The target is a glutaredoxin from Gammaproteobacteria.

Target sequence: MSDKVKITMYASEYCSYCMAARMLLKKKGVDYDEVLVTDDPALREEMERRSNRTSVPQIFIADQAIGGFDELYELEESGELDRILNQQQDITSN

Starting antibody Fv, numbered sequentially along each chain: VH: EVQLQQSGAELVKPGASVKLSCTASGFTSLVDSIHWVKQRPEKGLEWIGRIILEFGISKYDPKFQDKATITADTSSNTAYLQLSSLTSEDTAVYYCAGVGTGGMKYWGQGTTLTVSS VL: DIQMTQSPASLSASVGETVTITCRASGNINSALAWYQQKQGKSPQLLVYNANTLADGVPSRFSGSGSGTQYSLKINSLQPEDFGSYYCQHYKFTPLTFGGGTKLEIK

Folding the sequences together gives this model.
Amino acid sequence: MSDKVKITMYASEYCSYCMAARMLLKKKGVDYDEVLVTDDPALREEMERRSNRTSVPQIFIADQAIGGFDELYELEESGELDRILNQQQDITSN
Amino acid sequence: EVQLQQSGAELVKPGASVKLSCTASGFTSLVDSIHWVKQRPEKGLEWIGRIILEFGISKYDPKFQDKATITADTSSNTAYLQLSSLTSEDTAVYYCAGVGTGGMKYWGQGTTLTVSS
Amino acid sequence: DIQMTQSPASLSASVGETVTITCRASGNINSALAWYQQKQGKSPQLLVYNANTLADGVPSRFSGSGSGTQYSLKINSLQPEDFGSYYCQHYKFTPLTFGGGTKLEIK
Repeated sequence: MSDKVKITMYASEYCSYCMAARMLLKKKGVDYDEVLVTDDPALREEMERRSNRTSVPQIFIADQAIGGFDELYELEESGELDRILNQQQDITSN
Repeated sequence: EVQLQQSGAELVKPGASVKLSCTASGFTSLVDSIHWVKQRPEKGLEWIGRIILEFGISKYDPKFQDKATITADTSSNTAYLQLSSLTSEDTAVYYCAGVGTGGMKYWGQGTTLTVSS
Repeated sequence: DIQMTQSPASLSASVGETVTITCRASGNINSALAWYQQKQGKSPQLLVYNANTLADGVPSRFSGSGSGTQYSLKINSLQPEDFGSYYCQHYKFTPLTFGGGTKLEIK
């Protein structure tokens, strides 16, 4: 039974920050659900509703809005992303 | 086992621009980002910003946003710091530093910039 | 932005003594903290990262501790090569701010 943290990324194919986010998550060896919002007003509206932002990418970890690539990379820089991904820290409990 | 080599000392006039370089050698795959740090006498260390080498994405301390531009050439493993509209406040030693995980593990030797009329 | 308050600003000690340098962050940095040593005329060198992990090649007489907003660097049994300046630095969020530094001098 997997203890994997749920990760969702709203993205488009041609966005450079989306590419950077994909490559970072791939380098970390994690699975994530990618939601392509390209030419899909309903999915773009869903992204905007969940994130309160209009730009791609938008990343969610355990249904918590992380933000875009900059915020994801800050978690990497600080070492917090490894802790979250290894499930050594329950982000829904204190 | 990474070495960072910085360009030589610079003496420049106010109002000019300068471009400093930092070249990585050795096991450069251990370095994900190059950071630039300013040190004035008696002022300690100031973080200017960094570039994520793989993506060419830069981030700056807001107080350097209009002063500094950080770029990189991945084919030569070189990061650059460009400083514009130089004043005497820009006289300092500038370090580059390499980060792979936590903390700035690899440091260049520093480049002395003197801005003098 | 998170500010780092480092103390003391200067410290005199003898070879063989134990000293402690502290840093306080203005907000929780969750152990995303490094310590650096800088000898006069030289580049900084990483001593500790993640608050308490010694960098490779750093003598075990150095140790880091703390969590949240309060952090310390301890140097046991000072050696002549330990005199110089020490800086803390957080890397929780950009900008990655340094403490003001501690100049450690021989008494």

All structures and binding effects described here are computed, and none has been measured.

## Round 1: heavy-chain 55

What does heavy-chain F55W do to the starting design, the first template? Predicted binding is weaker. In CDR-H2, F55 rests against the target's A20, M23 and F69, while tryptophan keeps only the first two. The larger ring may fit this hydrophobic patch less well, and the swap is dropped.

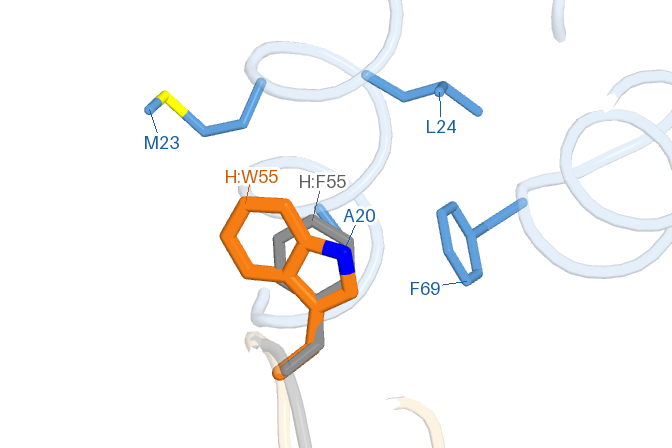
Heavy-chain F55W beside target A20, M23, L24 and F69, with the old side chain gray, the new one orange and the target's residues blue. Throughout, dashed lines are the polar contacts of just the one model drawn; the text follows the consensus of the predictions, so the two can differ.

## Round 2: heavy-chain 33

How does heavy-chain S33N fare? It ranks about level with the template, which stays. This CDR-H1 serine only grazes the target's Y73, whereas asparagine lies against it and forms a hydrogen bond. Heavy-chain E54 also gains a salt bridge to target K27. The added contacts do not explain why nothing improves.

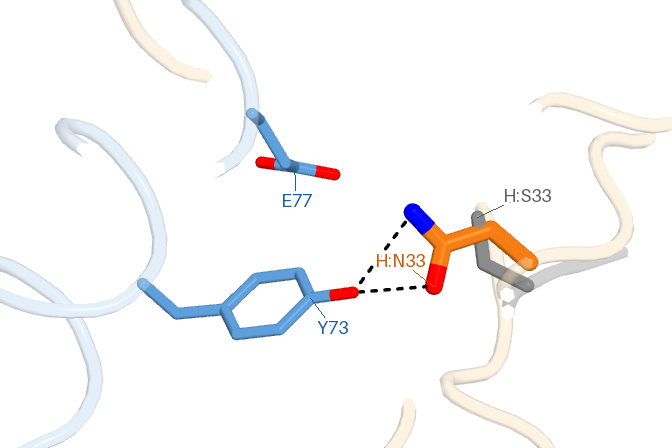
Heavy-chain S33N with target Y73 and E77.

## Round 3: light-chain 30

What happens with light-chain N30E? The design is predicted to bind worse, so N30 stays. In CDR-L1, the neutral asparagine hydrogen-bonds to the target's E80. Glutamate puts a negative charge beside that acid, and light-chain K92 loses its packing and salt bridge with E80 as well. Repulsion is the likely cause.

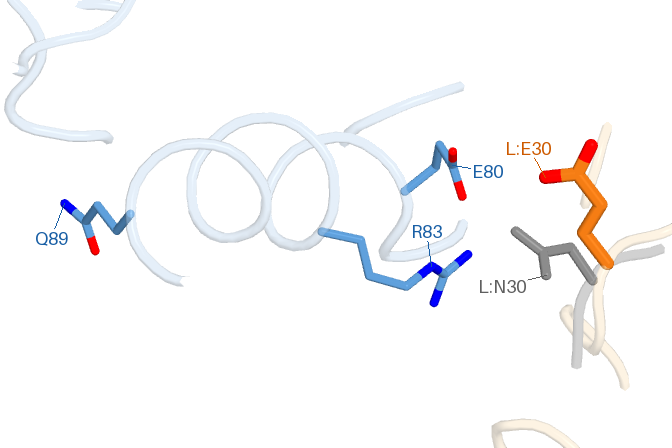
Light-chain N30E near target E80, R83 and Q89.

## Round 4: heavy-chain 52 and 57

What comes of heavy-chain I52H + I57L? The pair ranks far worse and is discarded. In the template's CDR-H2, I52 sits against the target's F69 and Y73, and I57 against Y17 and F69. The variant cannot be placed reliably on the target, so its contacts are unknown. A polar histidine may suit this aromatic surface poorly, but the reshaped side chain at 57 could also be responsible.

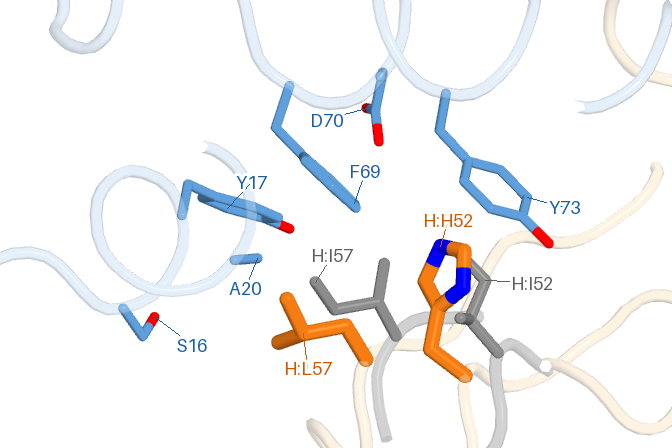
Heavy-chain I52H + I57L among target Y17, F69, D70 and Y73.

## Round 5: heavy-chain 55 and light-chain 93

Where does heavy-chain F55I + light-chain F93Y leave the design? Predicted binding is essentially unchanged, and so is the template. Isoleucine keeps the phenylalanine's contacts with target A20, M23 and F69. In CDR-L3, either ring at 93 merely brushes target E74, while neighboring light-chain T94 loses its backbone hydrogen bond to that residue. Both swaps may be tolerated, or their effects may cancel.

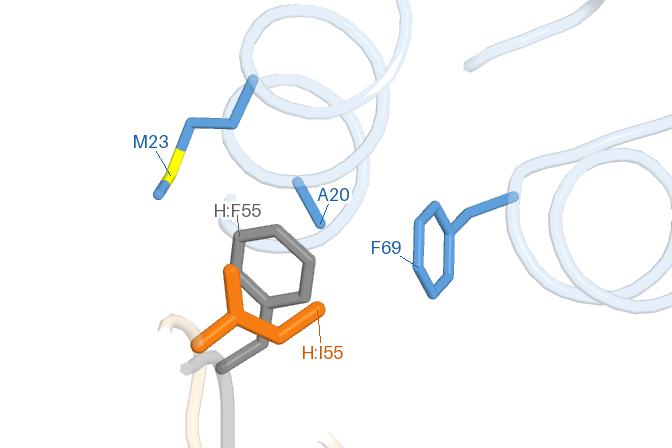
Heavy-chain F55I with target A20, M23 and F69.

## Round 6: heavy-chain 31

What is the effect of heavy-chain V31I? Predicted binding is far stronger, and this becomes the template. Valine has no lasting contact with the target. Isoleucine nestles against target A20, M23, L24, K27 and Y73, with a backbone hydrogen bond to Y73.

The rest of CDR-H1 engages differently too: heavy-chain L30 meets target M23, and heavy-chain S33 packs and hydrogen-bonds with Y73. Heavy-chain D32 loses both its salt bridge to target K27 and its unfavorable closeness to E76, and heavy-chain R50 leaves Y73. One extra carbon seems to let the loop settle into a largely hydrophobic pocket.

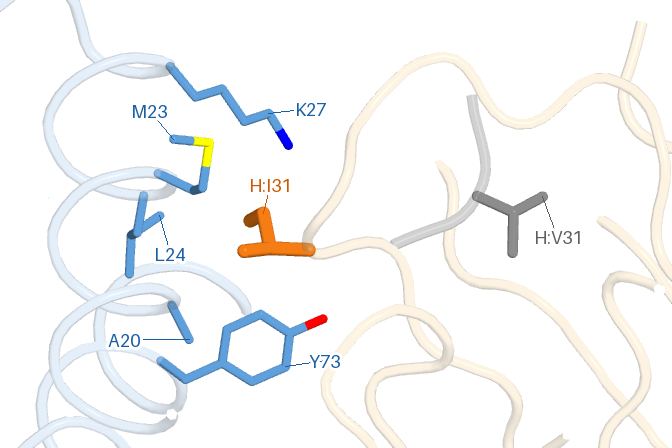
Heavy-chain V31I with target A20, M23, L24, K27 and Y73, the old binder laid onto the new pose.

## Round 7: heavy-chain 33

How does heavy-chain S33T compare with this template? It is predicted to bind far worse, and serine stays. S33 now hydrogen-bonds to target Y73 and E77, whereas threonine only packs against Y73. Heavy-chain L30 loses target M23, and heavy-chain I31 loses L24 and K27.

Contacts from the starting design return, with heavy-chain D32 pairing with target K27 and heavy-chain R50 meeting Y73 and E77. Threonine branches next to the backbone, unlike serine or asparagine, and may push the loop out of its new seat.

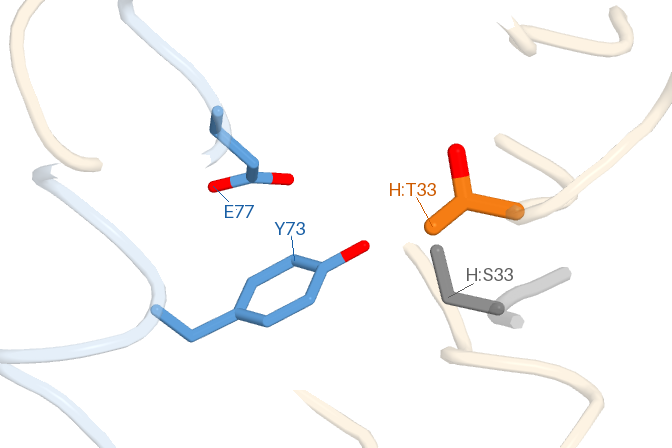
Heavy-chain S33T with target Y73 and E77.

## Round 8: light-chain 32

What does light-chain A32V change? The design ranks better and takes over as the template. In CDR-L1, alanine touches only the target's S78, while valine reaches E80 too. Light-chain K92 regains a salt bridge to E80, and heavy-chain R50 rests on target Y73 again. The larger side chain probably fills spare room without bringing a charge near the acid.

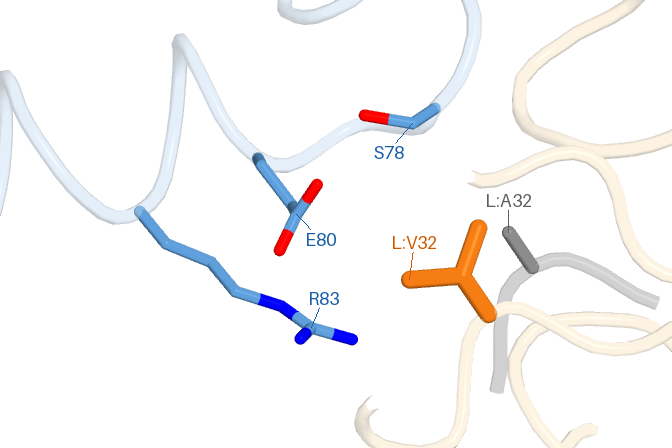
Light-chain A32V beside target S78, E80 and R83.

## Round 9: heavy-chain 30 and 32

How does heavy-chain L30A + D32K turn out? Predicted binding is weaker, and neither swap is kept. Alanine gives up the leucine's contact with target M23. D32 only skims target K27 and Y73, and lysine skims Y73 alone.

Between the two swaps, heavy-chain I31 loses target M23, L24 and K27. New heavy-chain contacts, E54 with target K27, F55 with F69 and V99 with E77, apparently do not compensate. Either swap could have unseated the loop.

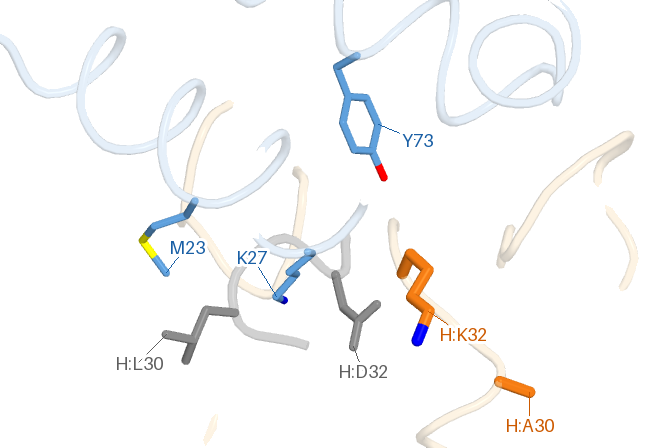
Heavy-chain L30A + D32K with target M23, K27 and Y73.

## Round 10: light-chain 92

What follows from light-chain K92L? The ranking hardly moves, so lysine remains. Leucine replaces the CDR-L3 salt bridge to target E80 with simple packing. Heavy-chain V99 gains target E77, while heavy-chain R50 loses Y73 and light-chain F93 loses E74. The salt bridge appears dispensable, perhaps because water competes for both charges.

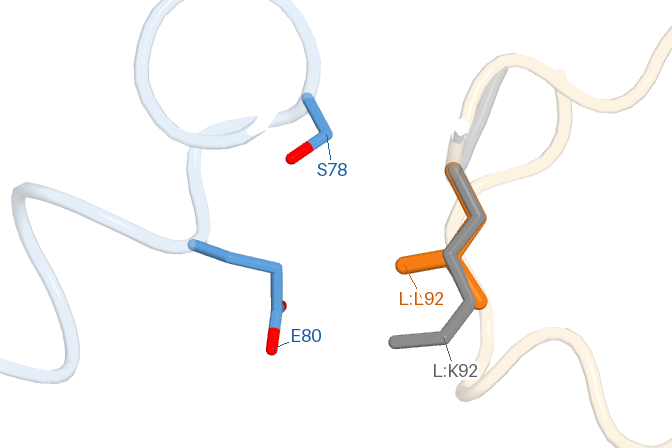
Light-chain K92L with target S78 and E80.

## Round 11: heavy-chain 55

What about heavy-chain F55L? It is predicted to bind worse, and the template stands. F55 now covers target M19, A20 and M23, but leucine misses M19. Heavy-chain R50 also loses a salt bridge to target D70. Leucine and tryptophan each shed a contact that phenylalanine makes, whereas isoleucine on the starting design keeps them all. Coverage of the patch may therefore matter more than having a ring.

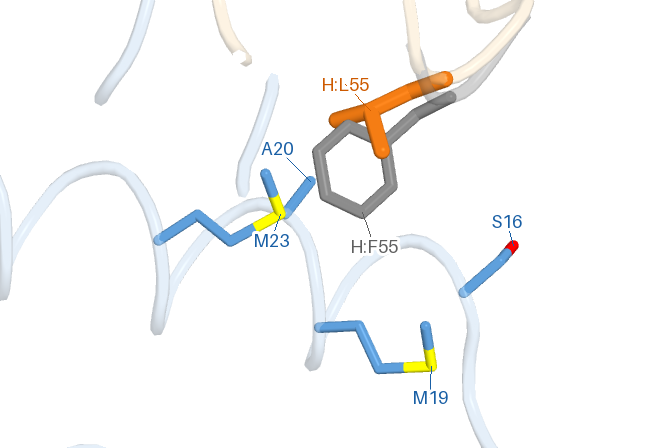
Heavy-chain F55L near target S16, M19, A20 and M23.

## Round 12: light-chain 96

What does light-chain L96V bring? It ranks worse and is set aside. Neither side chain at this CDR-L3 position keeps contact with the target, so any effect is presumably indirect. Heavy-chain L30 loses target M23, and heavy-chain I31 loses M23 and L24, while heavy-chain D32 gains K27 and V99 gains E77. Position 96 typically lies where the two antibody chains meet, and shrinking it may shift how they sit.

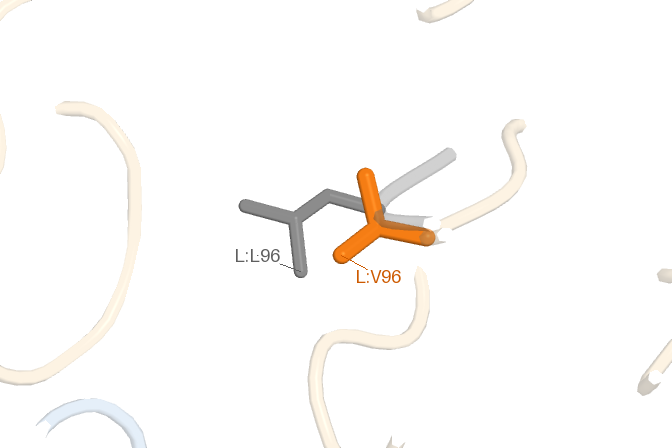
Light-chain L96V, with no target residue close enough to be drawn.

## Round 13: heavy-chain 30 and light-chain 93

How does heavy-chain L30T + light-chain F93L fare? Predicted binding is much weaker, and the pair is dropped. Threonine loses the hold of L30 on target M23, and leucine only grazes target E74, against which F93 packs. Heavy-chain I31 again loses target M23, L24 and K27.

Heavy-chain F55, heavy-chain V99 and light-chain K92 gain packing with target F69, E77 and E80, respectively. The resemblance to round 9 suggests that L30 supports I31, though neither round isolates it.

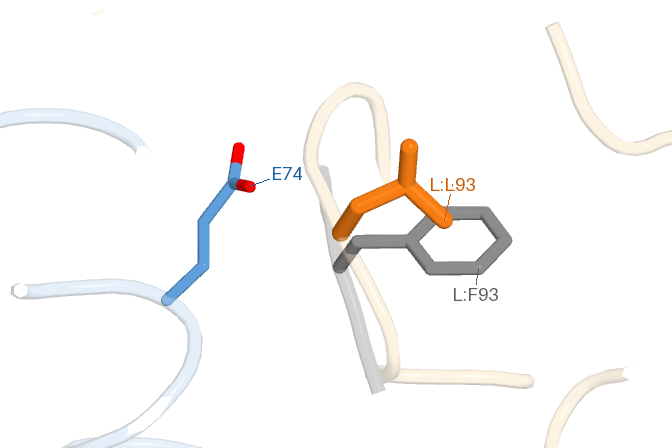
Light-chain F93L beside target E74.

## Round 14: heavy-chain 33 and light-chain 96

What results from heavy-chain S33A + light-chain L96Y? The design is predicted to bind better, and both swaps enter the template. Serine hydrogen-bonds to target Y73 and E77. Alanine lets go of E77 but still packs against Y73 and bonds to it through the backbone. Tyrosine spans the gap that leucine leaves, lying against target E77 and hydrogen-bonding to it. Heavy-chain R50 loses target Y73.

The tyrosine may take over the serine's role at E77, though the credit cannot be divided. Alanine's success in this pair also suggests that threonine's problem is shape more than lost hydrogen bonds.

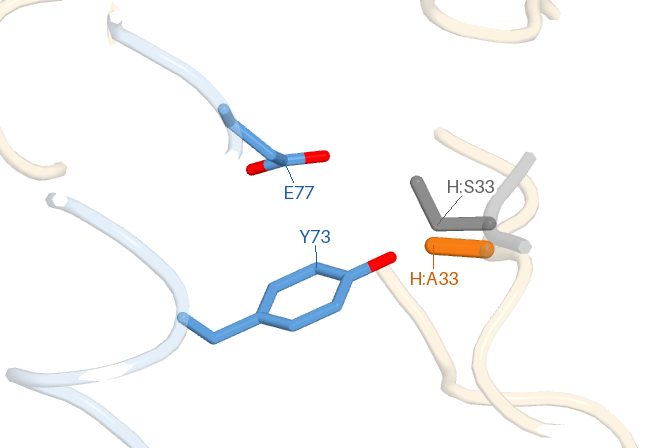
Heavy-chain S33A with target Y73 and E77.

## Round 15: light-chain 93

What difference does light-chain F93H make? Predicted binding stays about the same, and phenylalanine is retained. Histidine lies against target E74 just as phenylalanine does. A flat ring seems sufficient here, even a more polar one.

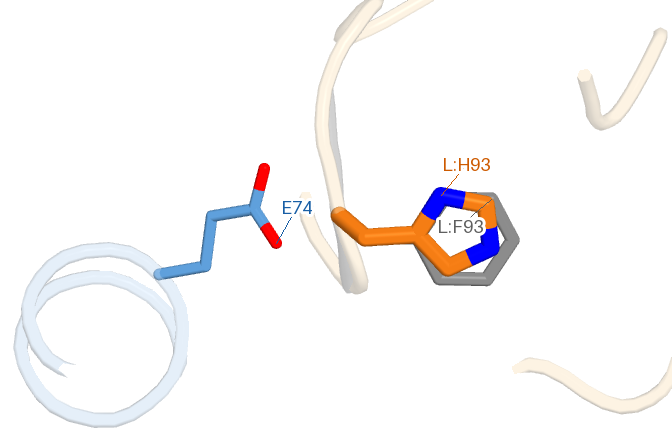
Light-chain F93H beside target E74.

## The resulting design

The best design is the round 14 template, carrying heavy-chain V31I + S33A and light-chain A32V + L96Y. It ranks far better than the start, and its interface is predicted with confidence.

Its sequence: VH: EVQLQQSGAELVKPGASVKLSCTASGFTSLIDAIHWVKQRPEKGLEWIGRIILEFGISKYDPKFQDKATITADTSSNTAYLQLSSLTSEDTAVYYCAGVGTGGMKYWGQGTTLTVSS VL: DIQMTQSPASLSASVGETVTITCRASGNINSVLAWYQQKQGKSPQLLVYNANTLADGVPSRFSGSGSGTQYSLKINSLQPEDFGSYYCQHYKFTPYTFGGGTKLEIK

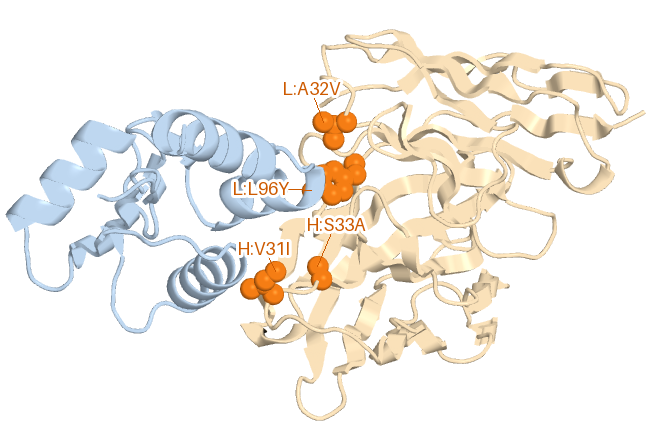
The whole final complex, with the target pale blue, the binder pale orange and side chains that differ from the start as orange spheres.

## What the target wants from a binder

The predictions favor hydrophobic coverage of the target's helical face. Heavy-chain I31 gives the clearest gain, settling against target M23, L24, K27 and Y73, with heavy-chain L30 beside it on M23. A small residue at heavy-chain 33, alanine or serine, fits against Y73. In CDR-H2, I52 and I57 cover the target's aromatic Y17, F69 and Y73, and F55 covers M19, A20 and M23.

On the target's acidic side, the predictions favor packing and hydrogen bonds. Light-chain V32 meets target S78 and E80, a ring at light-chain 93 and T94 meet E74, and light-chain Y96 and heavy-chain H35 bond to E77. Heavy-chain R50 pairs with target D70, while the light-chain K92 salt bridge to E80 can give way to leucine packing.

They disfavor an acid at light-chain 30, a smaller residue at light-chain 96, threonine at heavy-chain 33, and tryptophan or leucine at heavy-chain 55. Changes to heavy-chain L30, I52 and I57 also look risky, though they are tested only in pairs. Above all, the predictions argue against anything that draws heavy-chain I31 out of its pocket.